# Antibody substitutions against the toxin YafQ

The target is the bacterial mRNA interferase toxin YafQ.

Target sequence: MRTIEYSTRFKKDYKRESKGQYRKTLDADLEAVLSLLLSDTPLPTKYKDHILIGNWGNYRECHIKPDLLLIYQLPDENTLSLARLGSHSELFS

Starting antibody Fv, with VH and VL each numbered sequentially: VH: QVQLVQSGAEVKKPGASVKVSCKAFGYTDKLIAIHWVRQAPGQGLEWVGWISMRFPSKRYAQKFQGRVTMTRDTSISTAYMELSRLRSDDTAVYYCARFKPFTDSGFNSWGQGTMVTVSS VL: DIQMTQSPSSVSASVGDRVTIACQASQYIDNEVNWYQQRPGKAPQLLIYAASNLQSGVPSRFSGSGSGTDFTLTINSLQPEDFATYYCQQLLNLLATFGGGTKLEIK

Backbone model:
């Protein structure tokens, strides 16, 4: 089981999304994805999990919803690092 | 608004184990971590570790690795801390504290404390 | 393994005095510092979070400042109820470390 880390930016992203359009489902959706990532269980294909390139090299992205993205990193075998949470436009504009 | 109620005082012999409970009232559907903090008589606060009530994550302070086990029962909103191979210097009050990951900055809700006395 | 060095370990002061308590982190922690008050026989209570934010219900005579590695708690015009022990704490990535505490005693 991995340990979890998260940035100040992730805290801001979470706070924004917890008041946004997905507020009623966000915690359940995060719990489902985080439980799989923390146990090294492969994400189901619906999450469209993939590696990022360019400025986001060594980071991964998955789709909690079609336009609600989690950007994260597995920097070693014991860590899950959460970087960003938000829509495509919020994270990549 | 969240109340944490801990199990009662314990007296143990060296080499035994103790399991302290912490029941959270007023909440069922939030991301919550329960932190454990102890305080030996006349001493400062010492962090023991944390466990998530919602997802399978926990962390122990390095000092307690191999002797502490944290578990939870989500059906009754209760966290547990078990400390094994007790020594006299494990005599302390053990507190639980609530923390909402991603939201909270500090421990704003504490249990009443559980005195654990380890004596021969 | 972030260490918090708190000073002084004790202070004697009178009602009405101004008291400042210092805390230093062993590495940069931005503003991730909290301050607690603990009265004898009671659980700690959060006073200040994120270096400078007053917790709800805490009197305005308490204030916190600092960033990076050096932090202070200030109590302006001490009241009888302020004689207690004070702890700083860092809480980065769900890993907590407390300072050694500062006992504030009546002179």
């Amino acid at each position: 089981m991995r340990t979890i880390e998260y940035s100040t930016r992730f805290k801001k992203d979470y706070k924004r999304e917890s008041k946004g359009q997905y507020r009623k489902t966000l915690d359940a959706d995060l719990e489902a994805v985080l439980s799989l990532l923390l146990s090294d269980t492969p994400l189901p294909t619906k999450y469209k999990d993939h590696i990022l390139i360019g400025n986001w090299g060594n980071y991964r992205e998955c789709h909690i919803k079609p336009d609600l993205l989690l950007i994260y990193q597995l920097p070693d075998e014991n860590t899950l690092s959460l970087a960003r949470l938000g829509s495509h436009s919020e994270l990549f504009s | 608004q969240v109340q944490l109620v801990q199990s009662g005082a314990e007296v143990k012999k060296p080499g035994a184990s103790v399991k302290v409970s912490c029941k959270a009232f007023g909440y069922t559907d939030k991301l919550i971590a329960i932190h454990w903090v102890r305080q030996a008589p006349g001493q400062g606060l010492e962090w023991v570790g944390w466990i998530s009530m919602r997802f399978p994550s926990k962390r122990y302070a390095q000092k307690f690795q191999g002797r502490v086990t944290m578990t939870r029962d989500t059906s009754i909103s209760t966290a547990y801390m078990e400390l094994s191979r007790l020594r006299s210097d494990d005599t302390a009050v053990y507190y639980c504290a609530r923390f909402k990951p991603f939201t909270d900055s500090g421990f704003n809700s504490w249990g009443q404390g559980t005195m654990v006395t380890v004596s021969s | 393994d972030i260490q918090m060095t708190q000073s002084p370990s004790s202070v004697s002061a009178s009602v009405g005095d101004r008291v400042t308590i210092a805390c230093q982190a062993s590495q940069y922690i931005d503003n991730e510092v909290n301050w607690y008050q603990q009265r004898p026989g009671k659980a700690p209570q959060l006073l200040i979070y994120a270096a400078s934010n007053l917790q709800s219900g805490v009197p305005s005579r308490f204030s916190g400042s600092g960033s990076g590695t050096d932090f202070t708690l200030t109590i302006n015009s001490l009241q009888p109820e302020d004689f207690a022990t004070y702890y700083c704490q860092q809480l980065l990535n769900l890993l907590a470390t407390f300072g050694g505490g500062t006992k504030l005693e009546i002179k």

All structures and binding effects described here are computed predictions, not measurements.

## VH Phe102→Val

VH Phe102, in CDR-H3, nestles among target Ile4, Tyr6, Phe10, Tyr14, Leu34 and Leu82. What does valine here do to affinity?

Predicted affinity falls sharply, so phenylalanine stays. The variant cannot be placed reliably on the target, but valine is probably too short to fill this hydrophobic pocket.

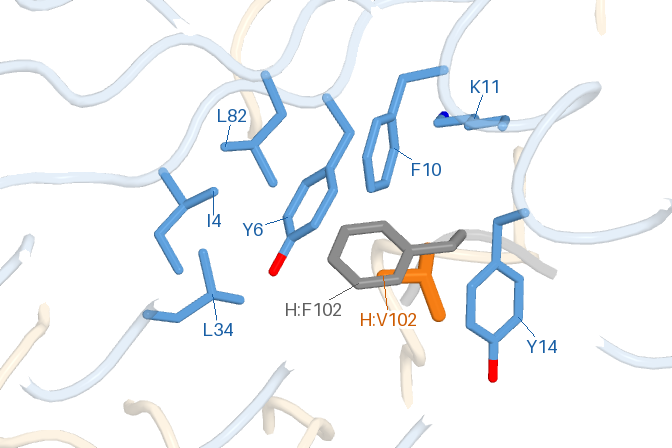
VH Phe102→Val, with the old side chain gray, the new one orange, and target residues including Tyr6, Phe10 and Tyr14 blue. Dashes in these pictures mark polar contacts in a single prediction; the text goes by what most predictions agree on, which may be fewer bonds.

## VH Arg59→Tyr

VH Arg59, in CDR-H2, rests against target Thr3. Is binding tighter or looser with tyrosine?

Neither, really, in the prediction, and arginine remains. Tyrosine also lies against Thr3, suggesting that either side chain can supply this contact.

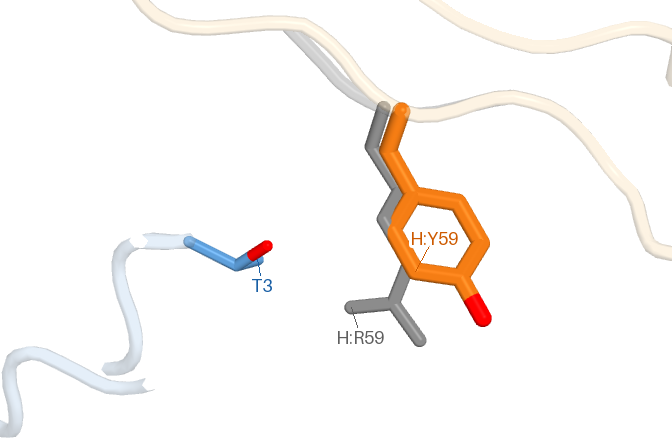
VH Arg59→Tyr beside target Thr3.

## VL Leu94→Lys

VL Leu94, in CDR-L3, leans on target Tyr6. Would lysine give YafQ a stronger partner?

No, a far weaker one is predicted, and leucine is kept. The bound arrangement is uncertain, but a charged amine may be a poor replacement for a nonpolar surface against the aromatic ring.

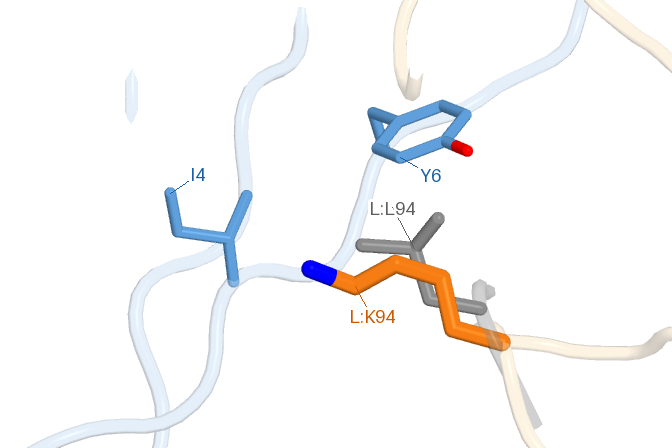
VL Leu94→Lys near target Ile4 and Tyr6.

## VH Lys30→Arg

VH Lys30, in CDR-H1, only grazes target Asp27. Does switching to arginine affect binding?

It seems to: predicted binding improves, making this the best design so far. Arg30 settles against target Asp27 and Ala28 and forms a salt bridge with Glu31. Since the charge is unchanged, the gain probably comes from arginine's longer reach and broader charged tip along this acidic helix.

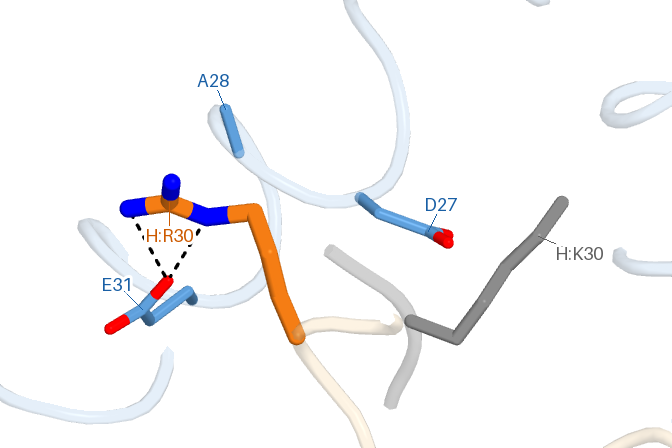
VH Lys30→Arg with target Asp27, Ala28 and Glu31.

## VL Leu94→Gly

How does affinity respond when VL Leu94, the CDR-L3 residue against target Tyr6, becomes glycine?

Computed affinity drops steeply, so leucine stays. Glycine makes no lasting contact, and neighbouring VL Asn93 loses its hydrogen bond to the Tyr6 backbone, although VH Pro101 now meets Tyr6. Leucine likely both covers the tyrosine and steadies its own loop.

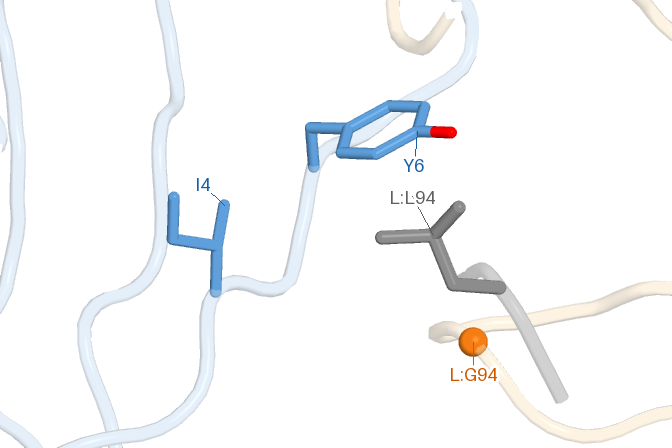
VL Leu94→Gly near target Ile4 and Tyr6.

## VH Lys58→Arg

VH Lys58, in CDR-H2, just brushes target Thr3. Does arginine tighten or loosen binding?

Neither, as modelled, and lysine is retained. Arginine's contact with Thr3 is equally faint, so the extra reach apparently finds nothing useful.

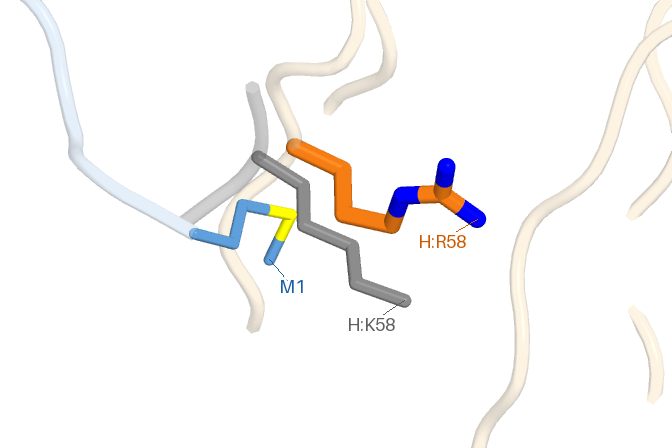
VH Lys58→Arg with target Met1.

## VH Pro101→Gly

VH Pro101, in CDR-H3, makes only glancing contact with target Tyr6. Would glycine make a stronger partner than the best design so far?

No, the prediction is a much weaker one, and the substitution is dropped. No dependable complex emerges, and so light a contact hardly explains the loss. Glycine may make the loop too flexible to hold neighbouring VH Phe102 in place.

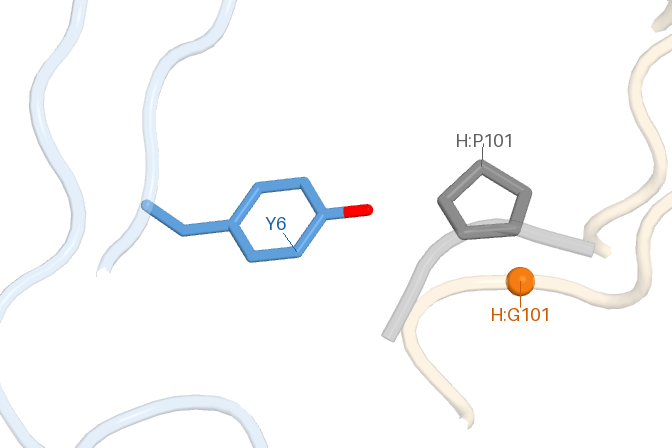
VH Pro101→Gly beside target Tyr6.

## VH Lys58→Glu

Does it matter if VH Lys58, lightly touching target Thr3, reverses its charge to become glutamate?

It doesn't appear to: predicted binding is about the same, and lysine stays. Glutamate has no persistent target contact. With lysine, arginine and glutamate faring alike, this side chain probably contributes little.

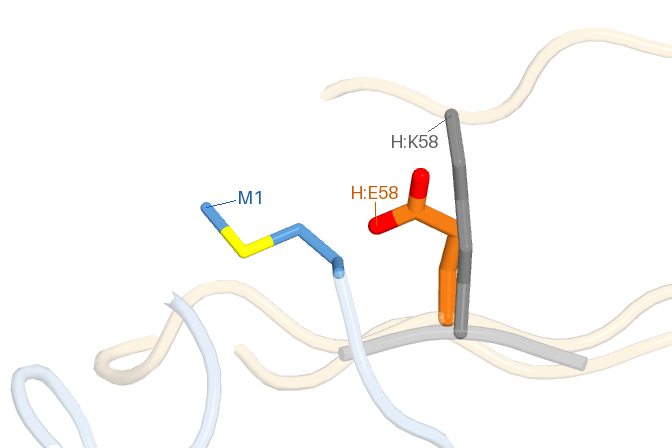
VH Lys58→Glu with target Met1.

## VH Arg54→Ser/Phe102→Gly

VH Arg54, in CDR-H2, forms a salt bridge with target Glu31, while VH Phe102 sits among target Tyr6, Phe10, Tyr14, Leu34 and Leu82. What happens to affinity with serine and glycine in their respective places?

Predicted affinity decreases greatly, and the pair is set aside. There is no trustworthy structure to inspect. This step cannot separate the substitutions, though the earlier valine result suggests that emptying the pocket would be enough to cause the loss.

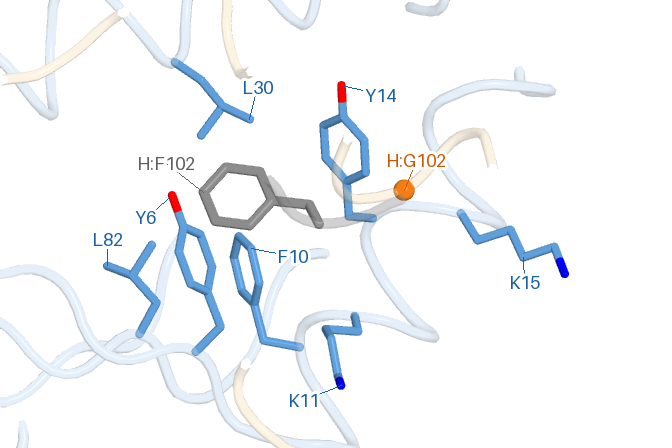
VH Phe102→Gly among target residues including Tyr6, Phe10, Tyr14 and Leu82.

## VL Glu32→Tyr

VL Glu32, in CDR-L1, skims target Thr8 and Lys11. Is binding tighter or looser with tyrosine there?

Far looser, by the prediction, so tyrosine is not kept. Its contacts cannot be assigned with confidence. It removes a negative charge near Lys11 and adds a bulky ring, either of which could be costly.

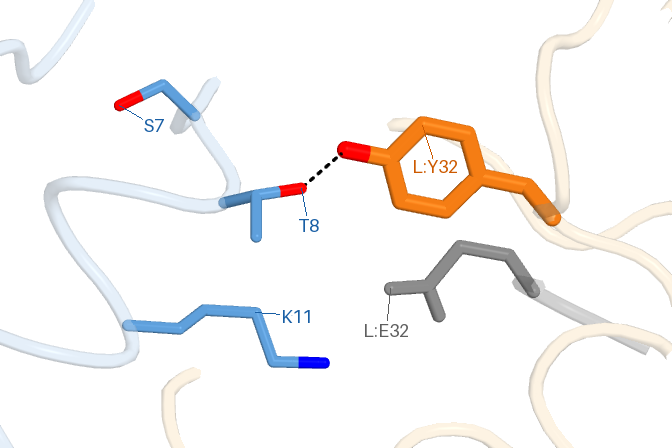
VL Glu32→Tyr near target Ser7, Thr8 and Lys11.

## VL Glu32→Asp

Would shortening VL Glu32 to aspartate, where it faintly touches target Thr8 and Lys11, give YafQ a stronger partner?

Yes, a stronger one is predicted, and it becomes the best design so far. Asp32 forms a salt bridge with target Lys11, and VH Asp104 gains one with the same lysine. The shorter side chain seems to position the negative charge better.

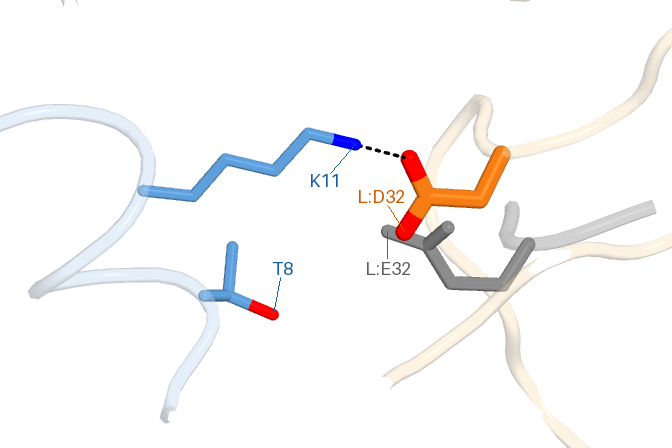
VL Glu32→Asp with target Thr8 and Lys11.

## VH Thr103→Tyr

VH Thr103, in CDR-H3, has marginal contact with target Lys11 and Tyr14. Does tyrosine change how the antibody binds?

It seems to: modelled binding weakens, so threonine remains. The new ring and VH Lys100 both press against target Tyr14, but VH Ser57 loses contact with target Leu38. The added bulk may shift the antibody, gaining contact in one loop at another's expense.

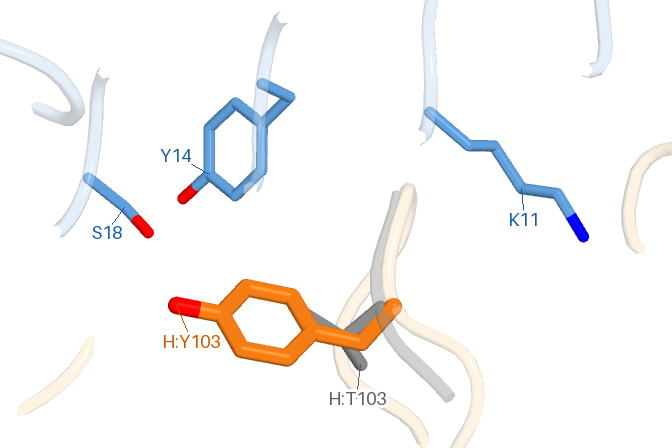
VH Thr103→Tyr near target Lys11, Tyr14 and Ser18.

## VH Phe102→Tyr

VH Phe102 fills the pocket lined by target Ile4, Tyr6, Phe10, Tyr14, Leu34 and Leu82. What is the effect on affinity of tyrosine, which adds a hydroxyl?

Expected affinity plunges, and phenylalanine is kept. No reliable binding geometry is found, but the pocket plausibly lacks room or a hydrogen-bond partner for the hydroxyl. Together with valine and glycine, this points to a need for a large, wholly nonpolar side chain.

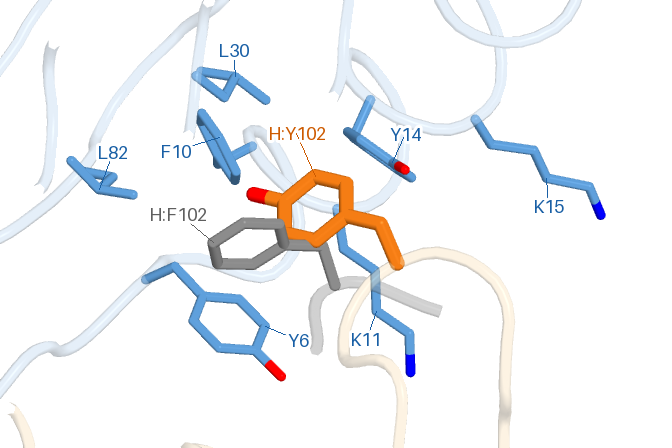
VH Phe102→Tyr, overlaid on the earlier design's pose, among target residues including Tyr6, Phe10, Tyr14 and Leu30.

## VH Arg54→Ser/Pro101→Met

VH Arg54 pairs with target Glu31, while VH Pro101 has no stable target contact at this stage. Is binding tighter or looser with serine at 54 and methionine at 101?

Tighter, as predicted, and both are carried forward. Ser54 touches Glu31 and hydrogen-bonds to it, while Met101 brushes target Ile4 and Tyr14. VH Arg30 gains packing against Glu31, and the VH Lys58 backbone gains a hydrogen bond to target Thr3. Meanwhile, VH Pro56 leaves target Ser35, and VH Asp104 loses its bridge to target Lys11.

Serine may leave Arg30 more room, or methionine may add nonpolar cover near the pocket. Neither is tested alone, so the credit belongs to the pair.

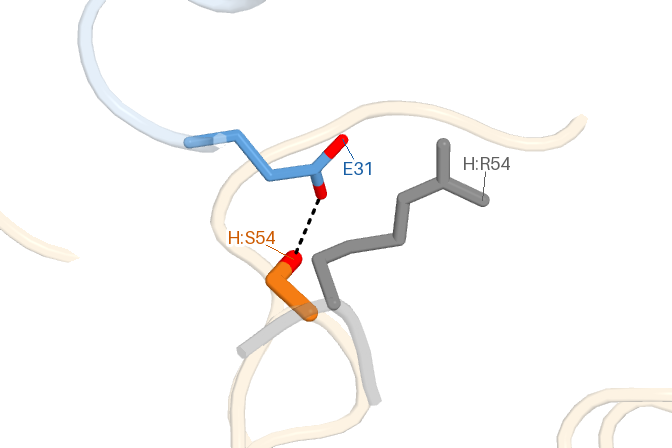
VH Arg54→Ser beside target Glu31.

## VH Trp50→Val/Ser54→His

In CDR-H2, VH Trp50 lies against target Ile4, and VH Ser54 hydrogen-bonds to target Glu31. Would valine at 50 and histidine at 54 make a stronger partner?

No, a roughly equivalent one is predicted, and neither is adopted. Histidine keeps the Glu31 interactions, but valine has no consistent contact. Hydrogen bonds disappear between VH Ser57 and the backbone of target Arg2 and Ile4, and between the VH Lys58 backbone and target Thr3, while VH Arg59 gains contact with Thr3. The contacts do not explain why these losses cost so little.

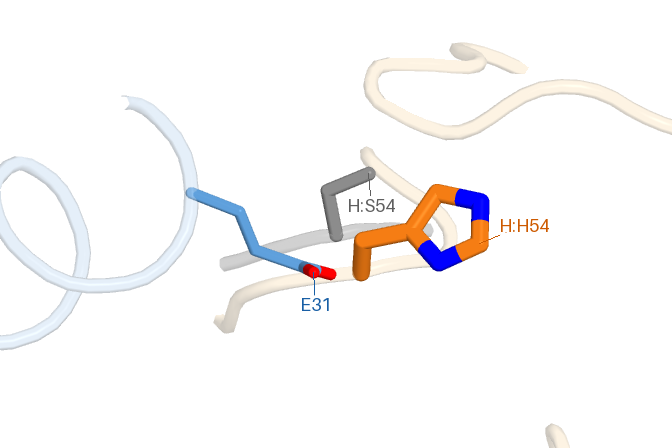
VH Ser54→His beside target Glu31.

## What does YafQ want from a binder?

The best design overall carries VH Lys30→Arg/Arg54→Ser/Pro101→Met and VL Glu32→Asp. It is predicted to bind far better than the start, with a confidently modelled interface.

Final sequence: VH: QVQLVQSGAEVKKPGASVKVSCKAFGYTDRLIAIHWVRQAPGQGLEWVGWISMSFPSKRYAQKFQGRVTMTRDTSISTAYMELSRLRSDDTAVYYCARFKMFTDSGFNSWGQGTMVTVSS VL: DIQMTQSPSSVSASVGDRVTIACQASQYIDNDVNWYQQRPGKAPQLLIYAASNLQSGVPSRFSGSGSGTDFTLTINSLQPEDFATYYCQQLLNLLATFGGGTKLEIK

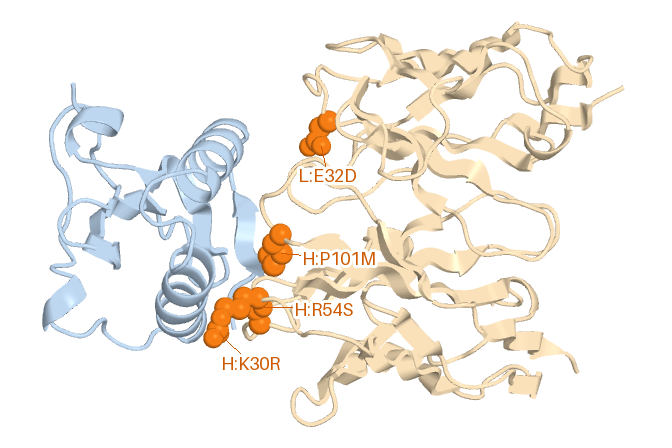
The final complex, with YafQ pale blue, the antibody pale orange, and side chains that differ from the start as orange spheres.

The predictions favor a hydrophobic centre, with phenylalanine at VH 102 in the target's pocket and leucine at VL 94 against target Tyr6, whose backbone hydrogen-bonds to VL Asn93. VH Leu31 and Phe55 extend the modelled packing, though neither is varied.

Around that centre, they favor complementary charges of suitable length: arginine at VH 30 for target Glu31, and aspartate at VL 32 for target Lys11. A hydrogen-bonding serine at VH 54 is favored in combination with methionine at VH 101, while VH 58 and 59 tolerate the substitutions tried.

They argue against shrinking VH Phe102 or giving it a hydroxyl, against lysine or glycine at VL 94, against glycine at VH 101, and against tyrosine at VL 32 or VH 103.